# Antibody replacements against phage tail assembly chaperone G

The target is phage tail assembly chaperone G from Bacillales, possibly a single domain of it.

Target sequence (residues cited without a prefix): MENSIKITLRIKGENKTFINDFVSARVFKNALSLNKHFSEGRDLGDVTTFEKMVEFICMAFDHKFTVEDVWDGLSAAQIQTEPVRIFNEALSLGGLAVKTPPEEGGNEPGE

Starting antibody Fv (heavy chain H: and light chain L:, each numbered sequentially): VH: QVQLQESGPGLVKPSETLSLTCTVSGSILNWFNWHWVRQPPGKGLEGLGVITNDGNAYYNSALMSRVTISKDNSKSQVSLKMSSLTAADTAVYYCARSFVLGQLGVWGQGTTVTVSS VL: DIQMTQSPSSLSASLGDRVTISCSASQGINKLLNWYQQKPDGTVKLLIYYASTLQSGVPSRFSGSGSGTDYTLTISSLQPEDIATYYCQQGQMLPATFGGGTKLEIK

Modelled complex:
């Protein structure tokens, strides 16, 4: 997680995990471009919005799978969460991460 | 395009609970972070808090005991509740959207709330 | 919460003037600093994000700079439509926090 991104897709009935342990500057650049797009409110909130993020996922994993593999390999529930998770991780690896305050009352062991 | 519309009561009494709703059109709620920001008359913008895409909420530390932000995906709504109102809570209340970096790129028009006995 | 200090609180300038507004954060915010324009009717819009990147449709007379804790917004040649109140906001740590605002008036 800290130095890589990964995604699990169901391919031919089996779960297959893909890992990218070298997230390129090109991936980071594309993440910034999408951030600008969504910041401006130009997204349509329809299938084209999902298509943009699916294309990003494929590029973020160096095209080790196709856009069709993503559409077929993520469940209807996963498409609601996985694109943004991967997007956030790619930005964070490039040093752009929004921080949250320490969690109150939720102590880790040895705090 | 993405549109945000705040709604709720214009007048509420001290000690009561304020409930506001931001109705969102043209956006996927679980991909974005949703902010509430207020502005008392003649004063500046004050962030109240945010509910992030994953459902966690983070509040202004001065107000966190009185503020709750939630969302309802089926209604495409983000809600603000604020308890123990006083006259100091009189303000225009805005909702706004950010993506994964913290700029608020889309804003609602705001709704005026007056707290008066 | 990260405190944002904005100065001046108000400013009066002539058309064509160069205007500079300052914003300071209580800790480093890694250029995650945004600027907003609020028109007199209450409409708020994003002008600049990530310290220096202009939002689409924002005139090039607006620019932003800074790093660490100190940031500035500059209007190179003031126009009549720039009558507004300007706010900085940090995006480094949730929740968002704003500067106190700078009310800009034209003489």
């Amino acid at each position: 997680m800290e130095n890589s991104i990964k995604i699990t897709l169901r391919i031919k009935g089996e779960n297959k995990t893909f890992i990218n342990d070298f997230v390129s500057a090109r991936v980071f650049k594309n993440a910034l471009s999408l951030n600008k797009h969504f910041s401006e409110g130009r997204d349509l909130g329809d299938v084209t919005t999902f298509e943009k993020m699916v294309e990003f996922i494929c590029m973020a994993f160096d095209h080790k799978f196709t856009v069709e593999d993503v559409w077929d390999g993520l469940s209807a529930a996963q498409i609601q969460t996985e694109p943004v998770r991967i997007f956030n991780e790619a930005l964070s690896l490039g040093g752009l991460a929004v921080k949250t305050p320490p969690e109150e009352g939720g102590n880790e062991p040895g705090e | 395009q993405v549109q945000l519309q705040e709604s709720g009561p214009g007048l509420v009494k001290p000690s009561e609970t304020l409930s506001l709703t931001c109705t969102v059109s043209g956006s996927i709620l679980n991909w974005f972070n949703w902010h509430w920001v207020r502005q008392p008359p003649g004063k500046g913008l004050e962030g109240l808090g945010v509910i992030t895409n994953d459902g966690n909420a983070y509040y202004n530390s001065a107000l966190m005991s009185r503020v709750t932000i939630s969302k309802d995906n089926s209604k495409s709504q983000v809600s603000l509740k604020m308890s123990s109102l006083t006259a100091a809570d009189t303000a225009v209340y805005y909702c706004a959207r950010s993506f994964v970096l913290g700029q608020l790129g889309v804003w609602g028009q705001g709704t005026t709330v007056t707290v008066s006995s | 919460d990260i405190q944002m200090t904005q100065s001046p609180s108000s400013l009066s300038a002539s058309l064509g003037d160069r205007v500079t507004i300052s914003c300071s954060a209580s800790q480093g915010i890694n250029k995650l600093l945004n600027w907003y324009q609020q028109k007199p009717d209450g409409t708020v819009k994003l002008l600049i994000y990530y310290a220096s990147t202009l939002q689409s449709g924002v005139p090039s007379r607006f620019s932003g700079s800074g790093s660490g804790t100190d940031y500035t917004l500059t209007i190179s040649s003031l126009q009549p439509e720039d009558i507004a109140t300007y706010y900085c906001q940090q995006g480094q740590m949730l929740p968002a926090t704003f500067g106190g605002g700078t009310k800009l008036e034209i003489k």

All structures and binding effects here are predictions from computer models, not measurements.

## Heavy CDR3 and light CDR1

Step 1. What follows from changing H:glycine 105 to aspartate in CDR3?

Prediction: Affinity is expected to decrease relative to the template, the best design so far, which here is the starting antibody. H:Gly105 grazes Ser39, and aspartate only brushes Phe38 and Ser39. Meanwhile, H:Gln103 stops packing on Ser39, L:Gln55 stops packing on Glu40, and the L:Ser56 backbone loses its hydrogen bond to Glu40. The added side chain probably disturbs its neighbors, and it is not kept.

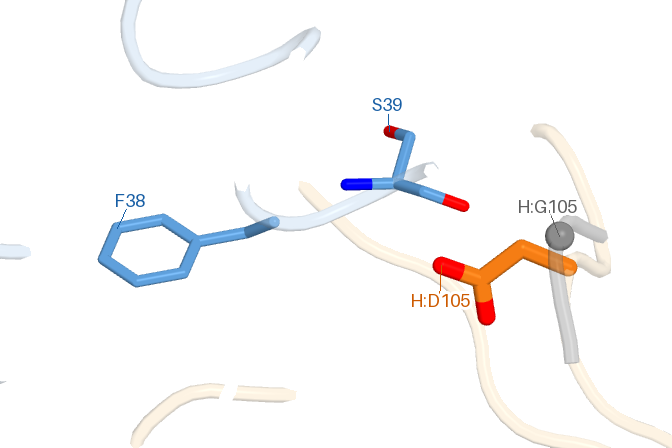
H:glycine 105 to aspartate near Phe38 and Ser39, with the old residue gray, the new one orange and target residues blue. The close-ups each come from a single predicted structure, whose polar contacts are dashed; the text counts only contacts that most of the models share.

Step 2. How does L:asparagine 30 to glutamate, in CDR1, affect binding?

Prediction: Predicted binding is essentially unchanged, so the template stays. A faint contact with Leu96 gives way to one with Lys99, without a salt bridge despite the opposite charges. Elsewhere, H:Tyr58 gains packing on Asn107.

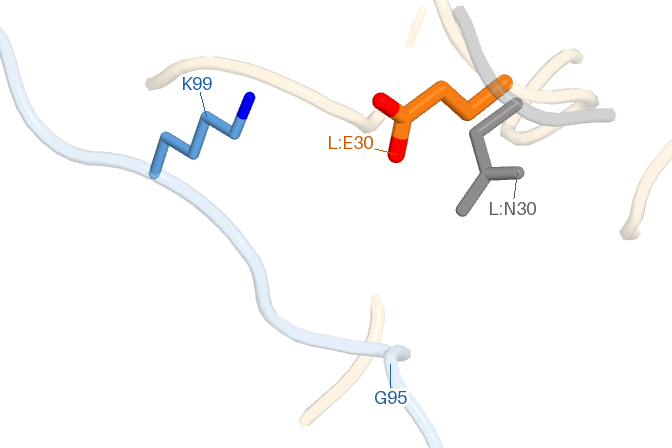
L:asparagine 30 to glutamate, with Gly95 and Lys99.

## Heavy CDR1 and light CDR3

Step 3. What is the effect of H:isoleucine 28 to valine in CDR1?

Prediction: No appreciable change in affinity is expected, and isoleucine stays. It packs on Thr49 and Phe50, whereas the shorter valine reaches only Phe50. The Thr49 contact seems dispensable.

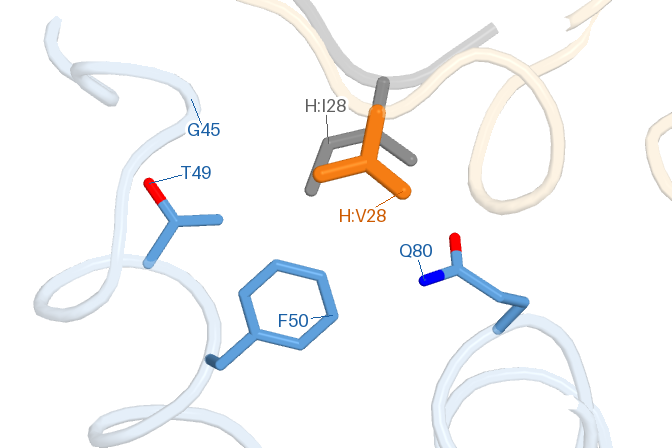
H:isoleucine 28 to valine, with Thr49, Phe50 and Gln80.

Step 4. In the same loop, what does H:phenylalanine 32 to tyrosine do?

Prediction: The predicted effect is neutral, and the template stands. Both rings rest on Phe38, and tyrosine also packs against Asp43 and hydrogen-bonds to it. That bond may only repay the cost of taking the polar groups out of water.

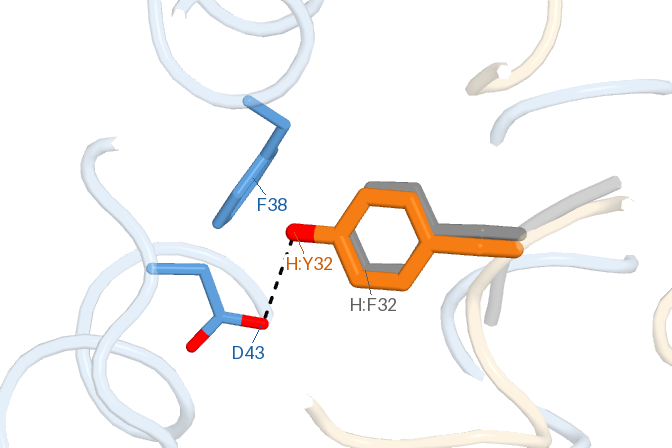
H:phenylalanine 32 to tyrosine, beside Phe38 and Asp43.

Step 5. How does L:leucine 94 to aspartate, in CDR3, fare?

Prediction: Predicted affinity stays about level, and leucine is retained. It packs on Val98 and forms a backbone-to-backbone hydrogen bond with Lys99, which aspartate merely skims. Packing also disappears between L:Gln92 and Lys99 and between H:Trp31 and Phe38, while H:Tyr59 gains Pro109. The contacts do not readily explain why these losses cost so little.

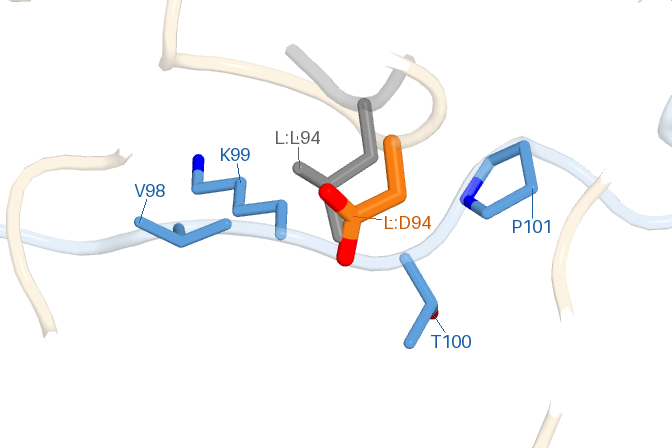
L:leucine 94 to aspartate, with Val98, Lys99 and Thr100.

Step 6. What happens when H:tryptophan 31, in CDR1, is changed to arginine?

Prediction: The replacement is predicted to destabilize the complex severely and is dropped. Tryptophan lies against Phe38, Thr49, Phe50, Met53, Pro83 and Val84, and hydrogen-bonds to the Gln80 backbone. Arginine yields no reliable modelled arrangement, so its contacts are unknown. A flexible, charged side chain probably suits this mostly nonpolar patch poorly.

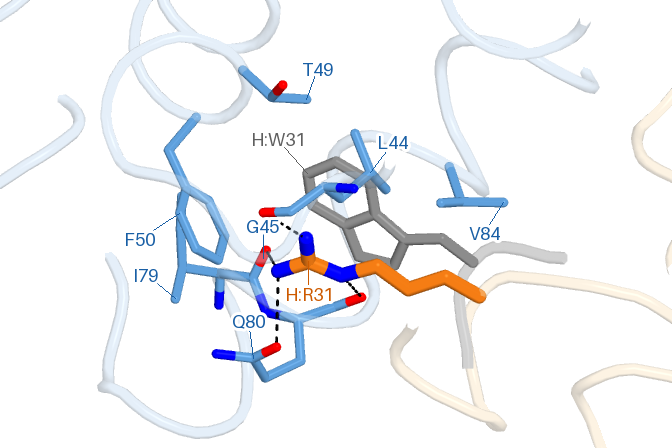
H:tryptophan 31 to arginine, with Thr49, Phe50, Gln80 and Val84.

Step 7. And H:tryptophan 31 to asparagine?

Prediction: Predicted binding is reduced, and tryptophan stays. Again the antibody cannot be placed with confidence. Asparagine is uncharged but small and polar, which suggests that losing the broad ring surface is costly even without an added charge.

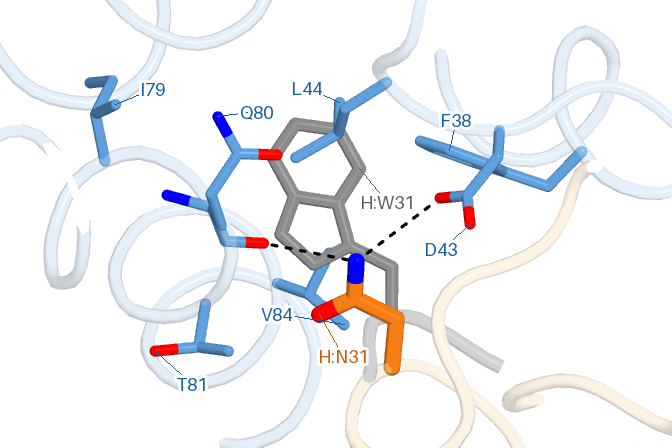
H:tryptophan 31 to asparagine, with Phe38, Ile79, Gln80 and Val84.

## Light CDR2 and the CDR3 loops

Step 8. What comes of L:leucine 54 to glutamine in CDR2?

Prediction: Affinity is expected to remain much the same, so the template is kept. A glancing contact with Lys36 becomes a hydrogen bond from the antibody's backbone. That bond needs no particular side chain, which may explain the indifference.

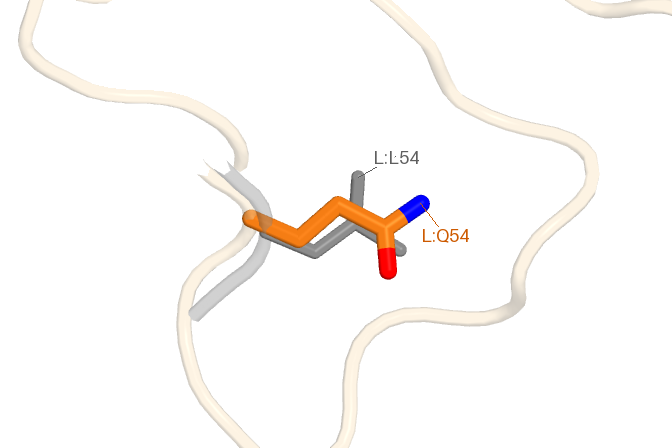
L:leucine 54 to glutamine, with no target residue near enough to be drawn.

Step 9. How does the complex respond to H:phenylalanine 99 to alanine in CDR3?

Prediction: Predicted binding hardly changes, and phenylalanine remains. The ring packs on Asn35, Phe38 and Phe87, while alanine only grazes Asn35 and Phe38. H:Trp31 loses Phe38 and the L:Ser56 backbone loses its bond to Glu40, though L:Gln55 gains a hydrogen bond to Ser39. The contacts leave this tolerance largely unexplained.

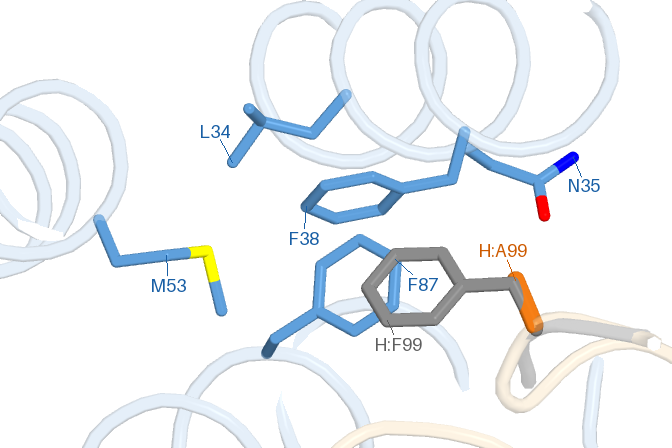
H:phenylalanine 99 to alanine, with Asn35, Phe38 and Phe87.

Step 10. What does L:leucine 94 to glutamate do?

Prediction: The predicted effect is negligible, and it is not adopted. Glutamate preserves leucine's Val98 packing and backbone bond to Lys99 and also reaches Thr100, while L:Gln92 stops packing on Lys99. With both acidic residues tolerated, this position appears permissive.

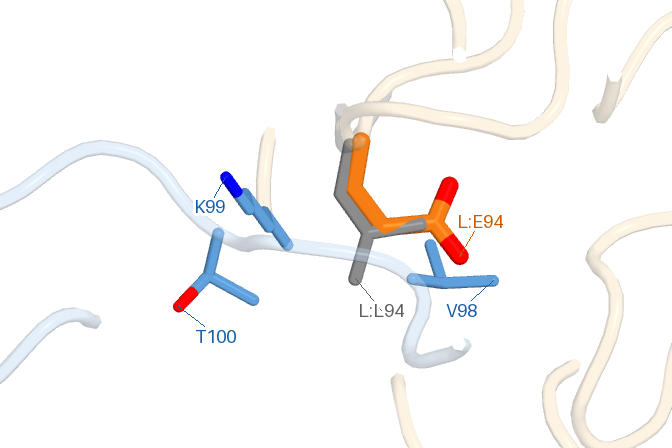
L:leucine 94 to glutamate, with Val98, Lys99 and Thr100.

## Heavy CDR1 and light CDR2

Step 11. What follows from H:serine 27 to threonine in CDR1?

Prediction: Predicted affinity is about the same, leaving the template as it is. Serine lightly touches Asp43 and Gly45, and threonine hydrogen-bonds to Asp43. As with H:Tyr32, a new bond to this loop residue brings no evident gain, perhaps because water serves it equally well.

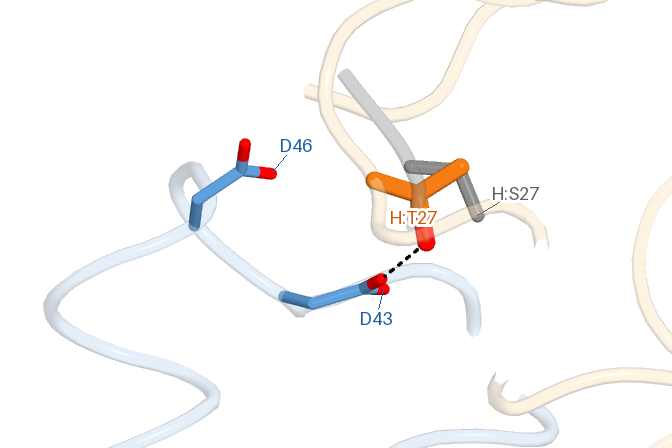
H:serine 27 to threonine, near Asp43 and Asp46.

Step 12. How does L:serine 56 to aspartate, in CDR2, affect the complex?

Prediction: No real shift in stability is predicted, and serine stays. It hydrogen-bonds to Glu40 through both backbone and side chain. Aspartate trades these bonds for a salt bridge with Lys36, but also packs against the like-charged Glu40. The gains and losses plausibly cancel.

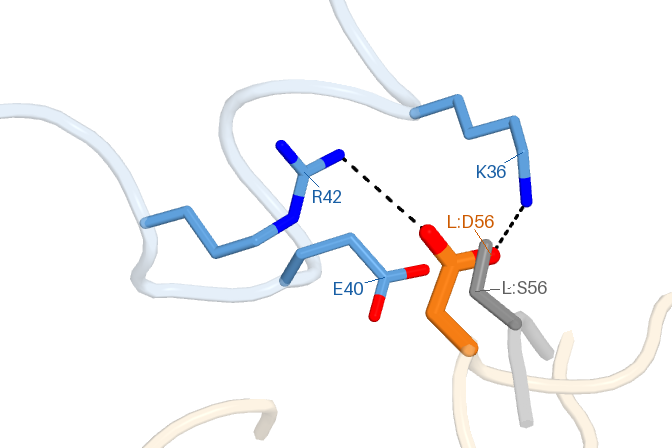
L:serine 56 to aspartate, with Lys36, Glu40 and Arg42.

Step 13. What is the result of H:tryptophan 31 to tyrosine?

Prediction: The replacement is expected to enhance affinity, and it enters the template. Tyrosine keeps the packing on Thr49, Phe50, Met53, Pro83 and Val84, gives up Phe38 and adds Gln80. The hydrogen bond moves from the backbone of Gln80 to that of Ile79, and H:Ile28 gains packing on Asp46. Unlike arginine or asparagine, tyrosine retains an aromatic face, and its slimmer ring and hydroxyl may fit better than tryptophan does.

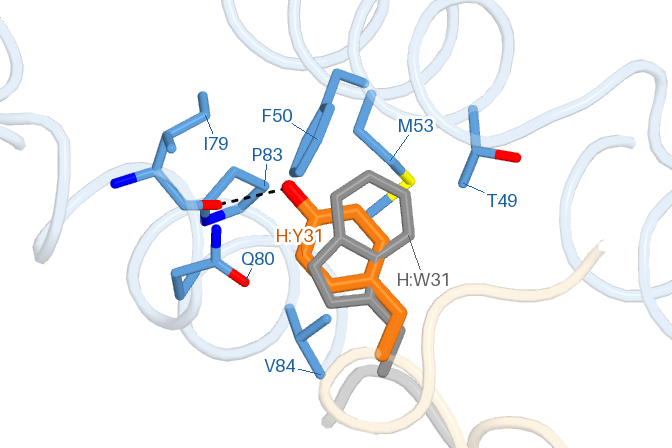
H:tryptophan 31 to tyrosine, with Phe50, Met53, Ile79, Gln80 and Val84.

## Heavy CDR3 and light CDR2

Step 14. With H:Tyr31 in place, what does H:glycine 105 to aspartate do?

Prediction: The predicted effect is strongly negative, and glycine is kept. Glycine only skims Ser39, and the aspartate variant gives no trustworthy arrangement to inspect. Taken with step 1, this suggests that the loop needs glycine's small size or flexibility, or that a negative charge is unwelcome here.

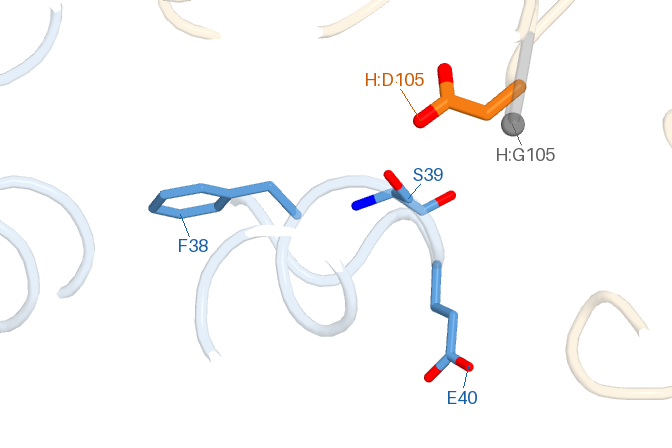
H:glycine 105 to aspartate, with Phe38, Ser39 and Glu40.

Step 15. How does H:phenylalanine 99 to tryptophan fare?

Prediction: Predicted affinity decreases sharply, so phenylalanine stays. In this template it packs on Asn35, Phe38, Met53 and Phe87. Tryptophan touches the same residues, but nearby H:Leu101 loses Leu91. Since alanine is tolerated in the earlier template, excess bulk is a likely cause, although the contacts alone hardly account for so large a drop.

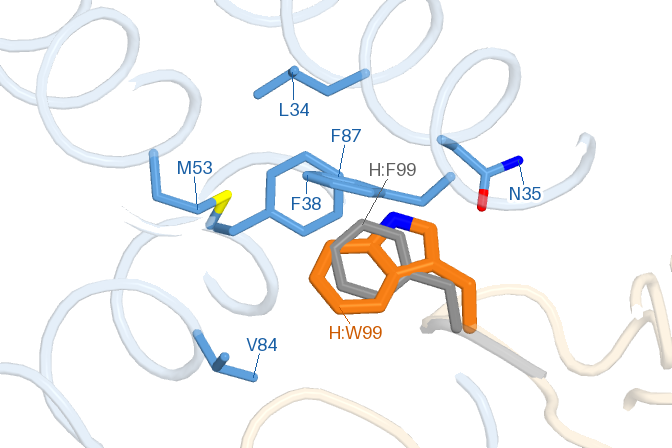
H:phenylalanine 99 to tryptophan, with Asn35, Phe38, Met53 and Phe87.

Step 16. What happens with L:glutamine 55 to threonine in CDR2?

Prediction: Predicted binding is greatly improved, and threonine joins the template. Glutamine packs on Glu40 and, in this template, hydrogen-bonds to the Ser39 backbone; threonine keeps only the packing. However, framework residue L:Tyr49 gains hydrogen bonds to Lys36 and Glu40, and the H:Ser27 backbone gains one to Asp46. H:Val2 loses its packing and backbone bond with Gly41, and H:Gln103 stops packing on Ser39. The shorter side chain may let the surrounding interface settle more favorably.

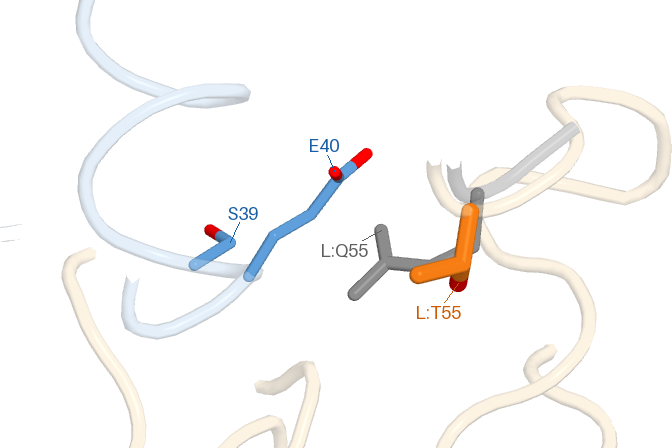
L:glutamine 55 to threonine, beside Ser39 and Glu40.

## What the target wants from a binder

The best design overall combines H:tryptophan 31 to tyrosine with L:glutamine 55 to threonine. Its modelled interface is confident, and its predicted affinity is far above that of the starting antibody.

Final sequence: VH: QVQLQESGPGLVKPSETLSLTCTVSGSILNYFNWHWVRQPPGKGLEGLGVITNDGNAYYNSALMSRVTISKDNSKSQVSLKMSSLTAADTAVYYCARSFVLGQLGVWGQGTTVTVSS VL: DIQMTQSPSSLSASLGDRVTISCSASQGINKLLNWYQQKPDGTVKLLIYYASTLTSGVPSRFSGSGSGTDYTLTISSLQPEDIATYYCQQGQMLPATFGGGTKLEIK

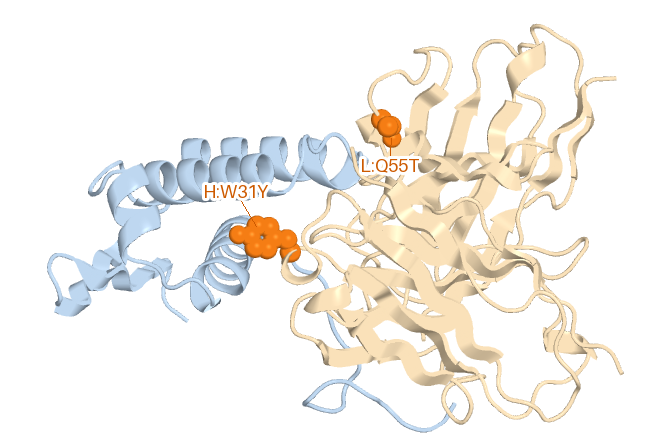
The whole final complex, with the target pale blue, the antibody pale orange and side chains that differ from the start as orange spheres.

The predictions favor an aromatic residue at H:31, preferably tyrosine, against the patch formed by Thr49, Phe50, Met53, Pro83 and Val84. At L:55 they favor compact threonine over glutamine, with L:Tyr49 hydrogen-bonding to Lys36 and Glu40.

In the models, nonpolar H:Phe99, H:Val100 and H:Leu101 cover Asn35, Phe38, Phe87 and Leu91, while H:Arg97 forms a salt bridge with Asp43. L:Gln92 and L:Leu94 pair with the Lys99 backbone. Of these positions, only H:99 and L:94 are varied, so the others' preferences remain untested.

The predictions argue against arginine or asparagine at H:31, tryptophan at H:99 and aspartate in place of H:Gly105. Extra hydrogen bonds to Asp43 and acidic side chains at L:30, L:56 or L:94 are tolerated, but offer no predicted gain in affinity.